Our target is a BrnT family toxin from Paraburkholderia: MYNKSNGIEFDPAKDQINRSKHGVSLALAESFEWDSALDALDDRYAYGEPRFIAYGLISDRVYCLVYTLRGETLRAISLRKANKREVNDYVEQAHYRDAE

Our starting binder is this nanobody: EVQLVESGGGLVQPGGSLTLSCAASGSTLIFATMAWYRQAPGKKRELVAGIKSPGYTKYMDSVKGRFTISRDNAKNSVYLQMNSLRAEDTAVYYCAARDGFGLEYDYWGQGTLVTVSS

This is the structural model for those sequences.
Amino acid sequence: MYNKSNGIEFDPAKDQINRSKHGVSLALAESFEWDSALDALDDRYAYGEPRFIAYGLISDRVYCLVYTLRGETLRAISLRKANKREVNDYVEQAHYRDAE
Amino acid sequence: EVQLVESGGGLVQPGGSLTLSCAASGSTLIFATMAWYRQAPGKKRELVAGIKSPGYTKYMDSVKGRFTISRDNAKNSVYLQMNSLRAEDTAVYYCAARDGFGLEYDYWGQGTLVTVSS
């Protein structure tokens, strides 16, 4: 059974793991700023269904969100603060997209 | 091999409507971002609208409120509903898709011509 909060869903067991490992709830994904997000298909593993990885802002901090889709519903799998390299890459690529 | 195939272009009068469709074949992957671009003769190709996998959308200013991008992930398809068409919308419209973080789109269709004329 998946919980839904403000237009996302997540597995309660995965939320517990995420809070233990990363110190944040998957519910925080509702605050993720998609307009400035950089996203990609997550090709690190062979999955039974597609997964995506996105870097974007929550309260002016860069987060890494891994998710899948059920129809139009985003299902959050993990959420963590981005590391220094990921923040630097995000800032560089976000600048490029703004310049078009 | 992935192929994007556009359809729905044609000749339409000012104020008319068209729906463009783009279907991906050769893959069951859901793209991270899909977009519509257009290019009029003598002009640079420009982003018309983009849509991310969870359904967040982006529009160029001149089409906002008139055009609607949508996607159907189950069908690997993206659509552009174009309403209140103007002569300035005349262009070849291209479907594009990206699955990586790069700035460039990985896949492009061949284009479909939209002509808005009396």

The site centers on the target's strand from Leu38 to Leu41, along with its Trp34, Phe52 and Tyr67 and a helix bearing Tyr96 and Arg97. The binder's CDR1 lies against the strand and Phe52, CDR2 reaches Trp34 and Tyr67, and CDR3 spans strand and helix. The target's Asp39 pairs with two positive binder residues, Lys52 and Arg98.

Numbering runs sequentially along each chain, not by an antibody scheme. All structures and binding outcomes here are computer predictions, not measurements. We compare each step with the parent sequence, meaning the best design so far, and only an improvement is carried forward.

We begin with L29V+K52T, predicted to be a far poorer binder than the parent sequence. The binder's Leu29 normally rests on the target's Leu41, while Lys52 meets Trp34 and forms a salt bridge with Asp39. The variant has no reliable placement on the target. Losing that charge pair is a plausible cause, but we can't separate the two mutations.

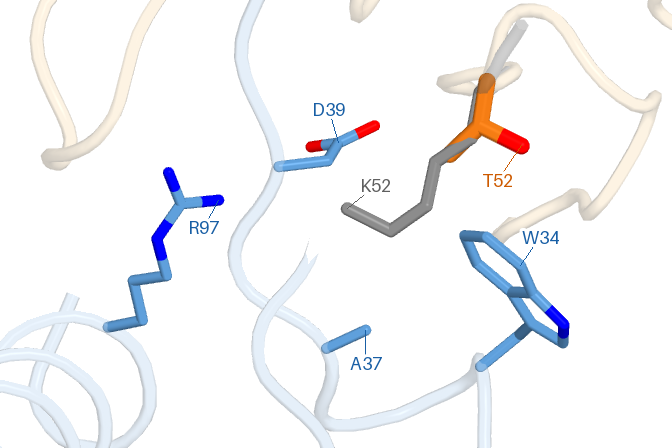
K52T, overlaid on the parent's pose, with the old side chain gray, the new one orange, and target Trp34, Ala37, Asp39 and Arg97 blue. The close-ups each come from a single predicted structure, whose polar contacts are dashed; the text follows the consensus of the predictions, so the two can differ.

When you put A32R+F101W into the binder, predicted affinity falls sharply. Ala32 in CDR1 sits against the target's Asp39 and Ala40, and Phe101 in CDR3 nestles among those residues, Leu38, Ile53 and Tyr55. No convincing complex emerges. Both replacements are larger, so either may crowd the strand.

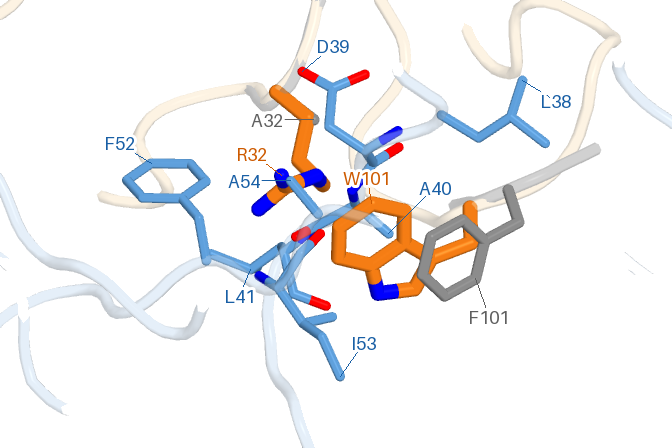
A32R+F101W, overlaid on the parent's pose, near target Leu38 to Leu41, Phe52 and Ile53.

Now take the binder carrying T33H, which is expected to underperform the parent sequence. Thr33 in CDR1 hydrogen-bonds to the target's Asp39. With histidine the binding geometry is uncertain, so we can only suspect that the ring is too bulky here.

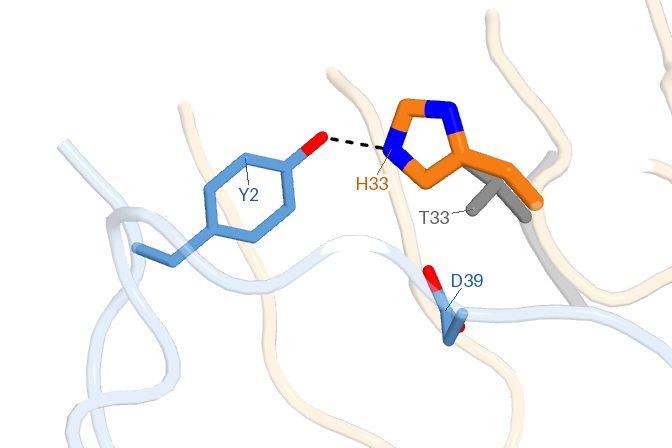
T33H with target Tyr2 and Asp39.

D99N is predicted to improve binding, and it joins the parent sequence. This CDR3 residue keeps its backbone-to-backbone hydrogen bond with the target's Leu41, and as asparagine it also presses against that leucine. A neutral amide is probably easier than a carboxylate to settle beside a hydrophobic side chain. Elsewhere, the binder's Lys52 gains contact with target Ala37, while its Tyr56 loses a hydrogen bond to Trp34.

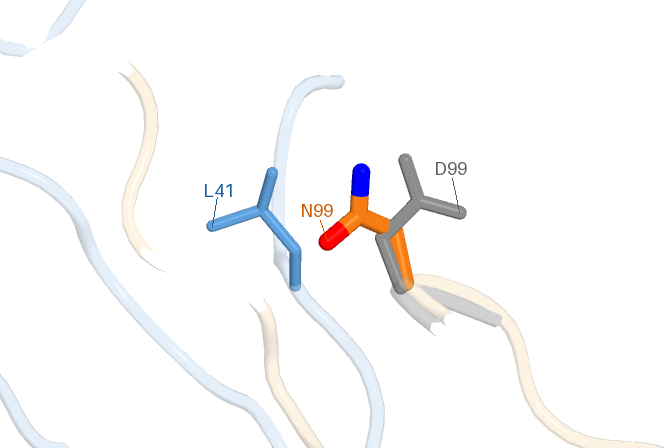
D99N beside target Leu41.

T33A is likely an improvement, so we keep it too. Alanine gives up the hydrogen bond to the target's Asp39 and only grazes it. The binder's Ala32 and Lys52 lose their packing against Asp39 and Ala37 respectively, but Lys52 now hydrogen-bonds to the target's Trp34 backbone, and Tyr56 to its Asp35. A smaller residue may let CDR2 seat better, which fits the histidine result.

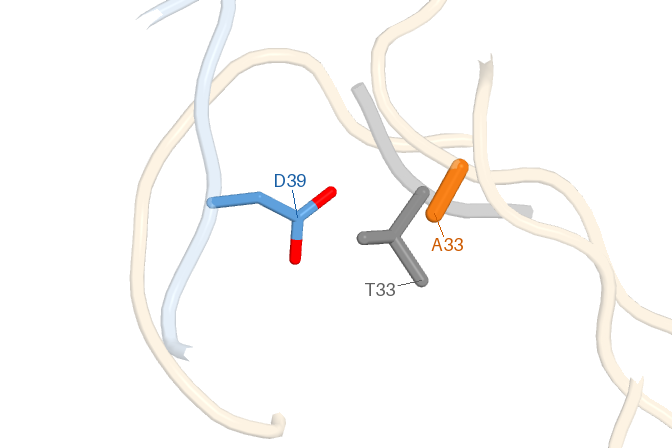
T33A beside target Asp39.

With Y56M+G102W, we get a poorer predicted binder than the parent sequence. In CDR2, methionine cannot keep tyrosine's hydrogen bond to the target's Asp35, though it stays on Trp34 and reaches Tyr2, Asn3 and Lys4. In CDR3, tryptophan leans on target Gln93, which glycine only brushed, while neighboring Leu103 loses target Tyr96. The new contacts apparently don't repay the losses, and either mutation could be responsible.

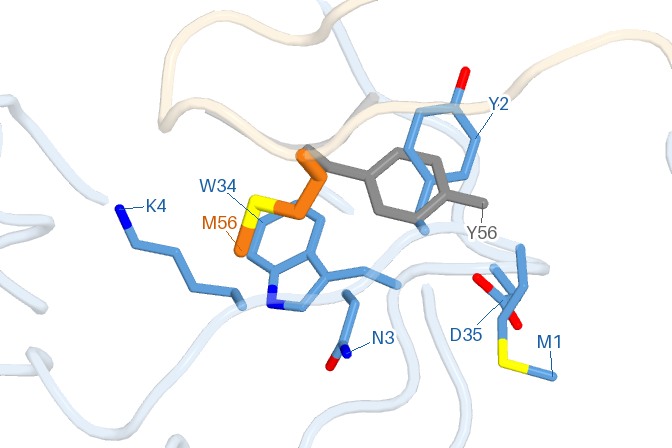
Y56M with target Met1 to Lys4, Trp34 and Asp35.

Put in A32I, and computed affinity drops steeply. The binder's Ala32 fits against the target's Ala40, whereas the isoleucine variant finds no dependable binding position. This mutation comes alone, and it suggests there is little room for more than a methyl group against the strand.

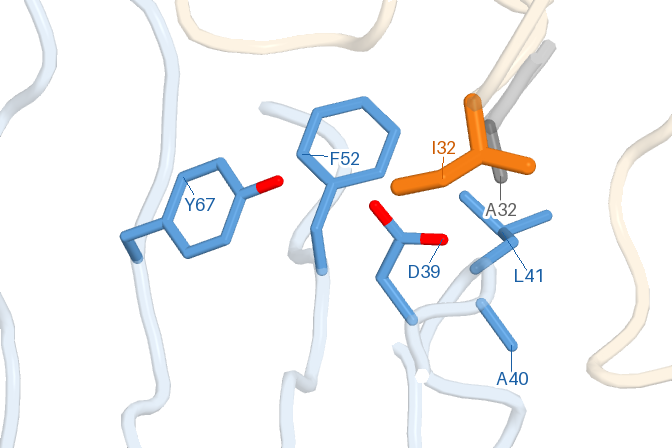
A32I among target Asp39, Ala40, Leu41, Phe52 and Tyr67.

Next is the binder carrying F101L, which is modelled as binding less well than the parent sequence. Leucine keeps the target's Leu38, Asp39, Ala40 and Tyr55 but no longer reaches Ile53, and the binder's Tyr56 lets go of Asp35. Being hydrophobic seems insufficient without the ring's reach and shape.

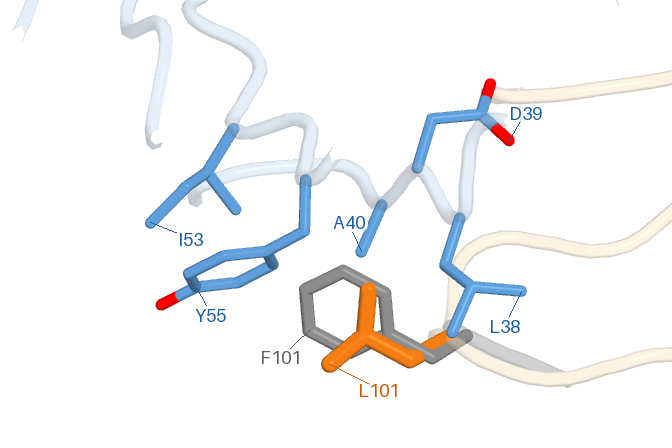
F101L among target Leu38, Asp39, Ala40, Ile53 and Tyr55.

F101N is predicted to impair binding as well. Asparagine holds only the target's Leu38 and Asp39, and the binder's Tyr56 again loses Asp35. A short polar side chain probably leaves this largely hydrophobic patch poorly covered.

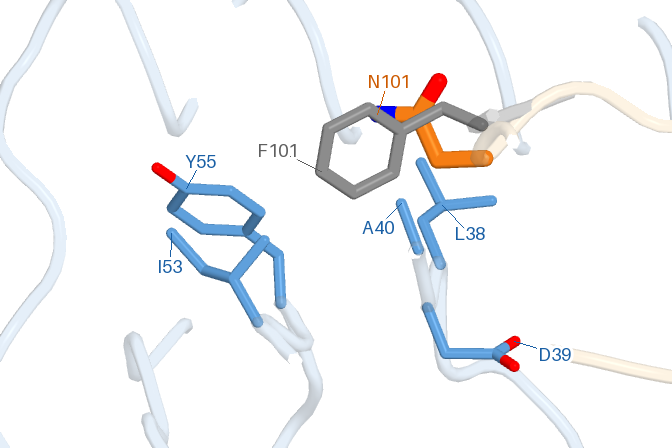
F101N among target Leu38, Asp39, Ala40, Ile53 and Tyr55.

I30Y+F31Y is likely a setback. In CDR1, Ile30 touches the target's Pro50 and Phe52, but tyrosine retains only Pro50. Binder residue 31 skims Phe52 either way, and Leu29 comes off target Leu41. The loop seems to fit less snugly, though we can't assign that to one mutation.

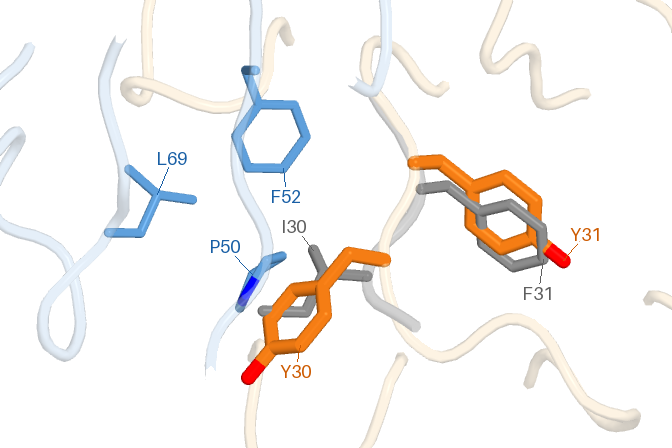
I30Y+F31Y near target Pro50, Phe52 and Leu69.

K52Y+N99V gives a much poorer predicted binder than the parent sequence, with no trustworthy complex to inspect. In the parent, the binder's Lys52 supplies a salt bridge to target Asp39 and hydrogen bonds to the backbones of Trp34 and Ala37, while Asn99 holds Leu41. Tyrosine cannot replace lysine's charge, which may explain the result, but valine could contribute too.

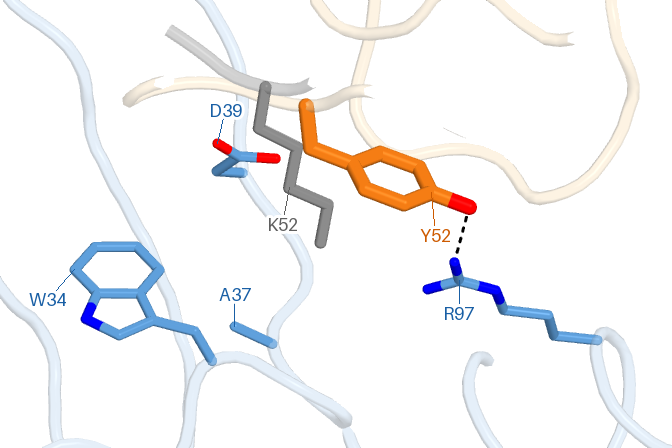
K52Y with target Trp34, Ala37, Asp39 and Arg97.

When you introduce I30L+A32P, expected affinity falls a long way. The binder's Leu30 keeps target Phe52 but loses Pro50. Pro32 adds Leu41 and Phe52 to alanine's contact with Ala40, yet the salt bridge from binder Lys52 to Asp39 disappears. Proline's bulk and constrained backbone may shift the fit, although its effect isn't isolated.

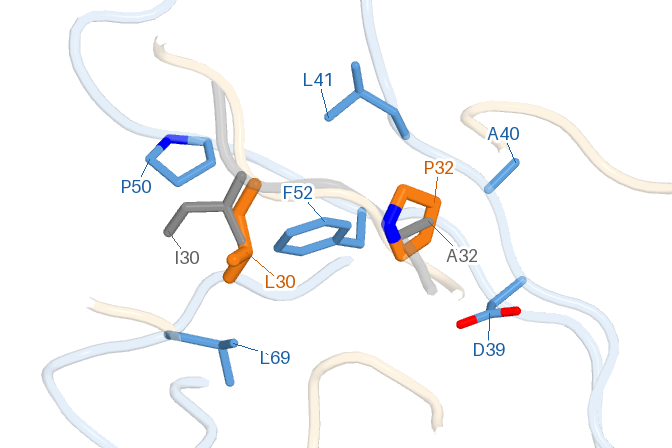
I30L+A32P near target Asp39 to Leu41, Pro50, Phe52 and Leu69.

Consider the binder carrying A33R, which is predicted to fall far short of the parent sequence. Where alanine hardly meets the target, arginine makes a salt bridge with Asp39 and a hydrogen bond to the Ala37 backbone. But the binder's Lys52 loses its own bridge to Asp39, and Tyr56 loses Asp35. Arginine appears to displace a better arrangement, again arguing for a small residue here.

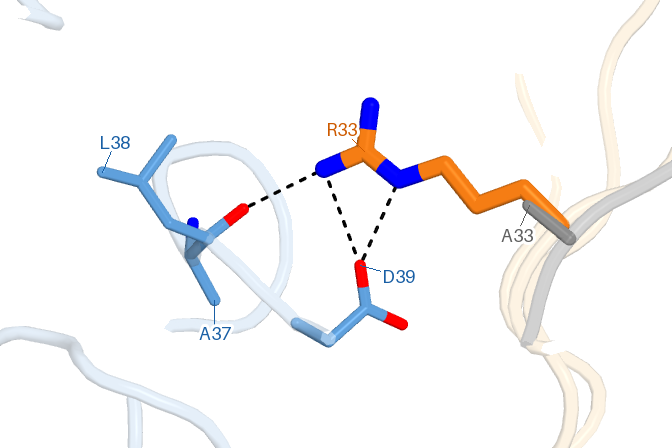
A33R beside target Ala37, Leu38 and Asp39.

I30L+G100I is predicted to impair binding severely. In the parent sequence, Ile30 rests on the target's Pro50 and Phe52, and Gly100 in CDR3 passes lightly over its Asp39 and Ala40. The variant can't be placed on the target with any certainty. A branched side chain may not fit where glycine runs beside the strand, but I30L could share the blame.

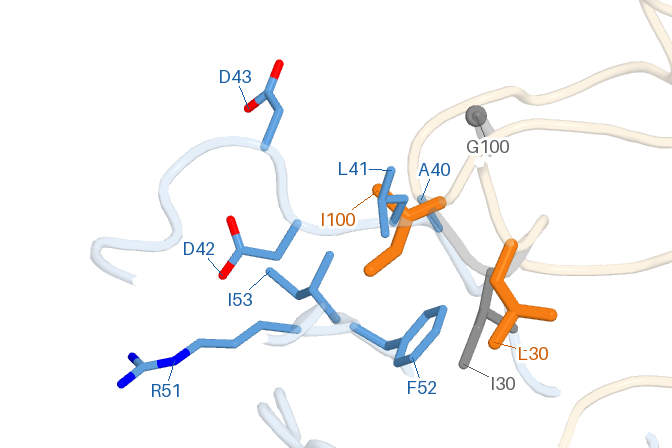
I30L+G100I, overlaid on the parent's pose, near target Ala40 to Asp43 and Arg51 to Ile53.

T57S is likely a wash, so the parent sequence stands. Neither side chain at this CDR2 position has a lasting contact with the target. The binder's Lys58 comes near the similarly charged target Arg97, at no evident cost.

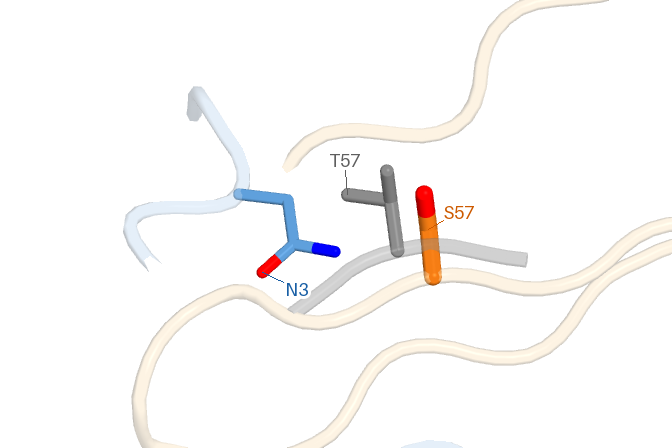
T57S with target Asn3.

With L103R, predicted binding is about on par with the parent sequence, and leucine stays. In CDR3, Leu103 lies against the target's Tyr96 and Arg97, whereas arginine only brushes Gln93 and Arg97. The contacts don't explain why giving up that packing costs so little.

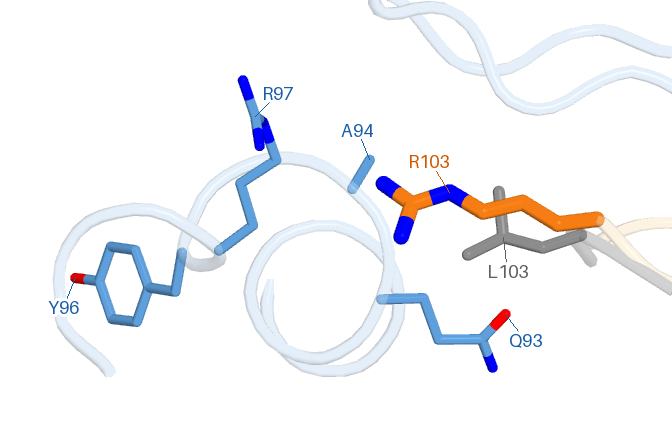
L103R near target Gln93, Ala94, Tyr96 and Arg97.

When you put L103P+E104D into the binder, modelled affinity rises, and both mutations enter the parent sequence. Proline keeps the target's Tyr96 and Arg97 and adds Glu100, while the backbone of binder Phe101 gains a hydrogen bond to Arg97. Binder residue 104 makes no persistent contact before or after. Proline may steady CDR3 against the helix, but the shorter aspartate could also shape the loop, so the credit belongs to the pair.

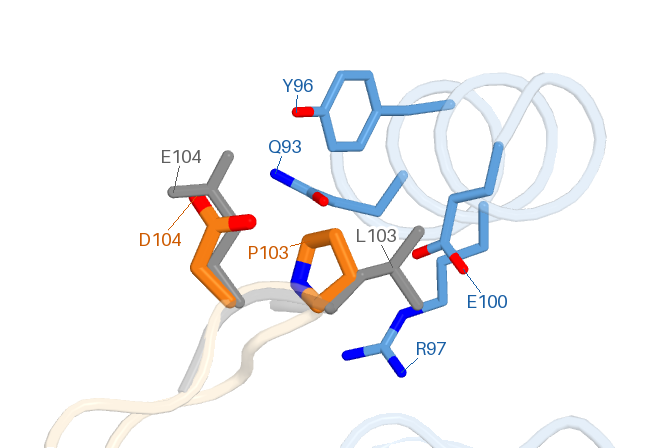
L103P+E104D near target Gln93, Tyr96, Arg97 and Glu100.

Now take the binder carrying G55R, which is expected to bind less well than the parent sequence. Gly55 in CDR2 scarcely meets the target's Asn3. Arginine reaches its Glu72 without forming a salt bridge, and binder Lys52 loses its hydrogen bond to the Trp34 backbone. Glycine may allow a loop shape that arginine disturbs.

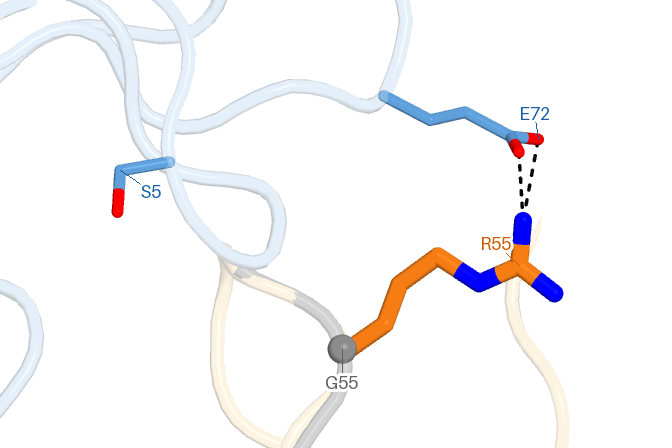
G55R with target Ser5 and Glu72.

The best design in the series carries T33A+D99N+L103P+E104D. It is predicted to bind far better than the starting nanobody, with moderate confidence in its modelled interface.

Here is its sequence: EVQLVESGGGLVQPGGSLTLSCAASGSTLIFAAMAWYRQAPGKKRELVAGIKSPGYTKYMDSVKGRFTISRDNAKNSVYLQMNSLRAEDTAVYYCAARNGFGPDYDYWGQGTLVTVSS

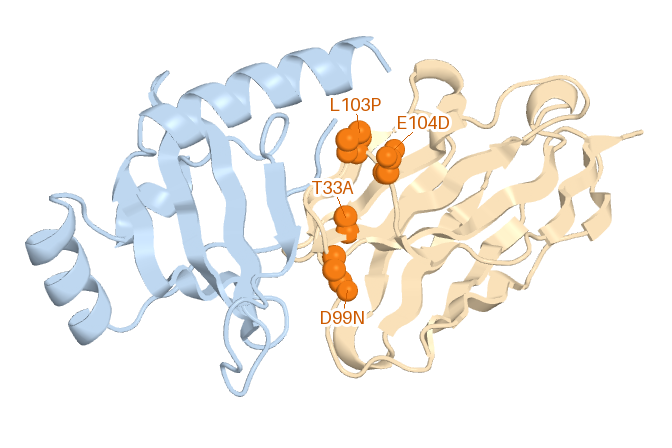
The whole final complex, with the target pale blue, the binder pale orange, and the side chains of T33A+D99N+L103P+E104D as orange spheres.

So what does this target want from a binder? The predictions favor positive partners for its Asp39, supplied by Lys52 and Arg98, with close hydrophobic packing nearby. Binder position 101 does best as phenylalanine, covering the target's Leu38, Ala40, Ile53 and Tyr55, and position 99 as neutral asparagine beside Leu41. Binder Leu29 and Ile30 lie on the target's Leu41, Pro50 and Phe52, while Ser53, Pro54 and Tyr56 hold CDR2 against its Tyr67 and Trp34. At the helix, the favored binder combination is Pro103 with Asp104.

The predictions also favor keeping things small, with alanine at binder positions 32 and 33 and glycine at 55 and, less certainly, 100. They argue against bulk at those positions, a smaller or polar residue at 101, and any new contact that costs Lys52 its salt bridge to the target's Asp39.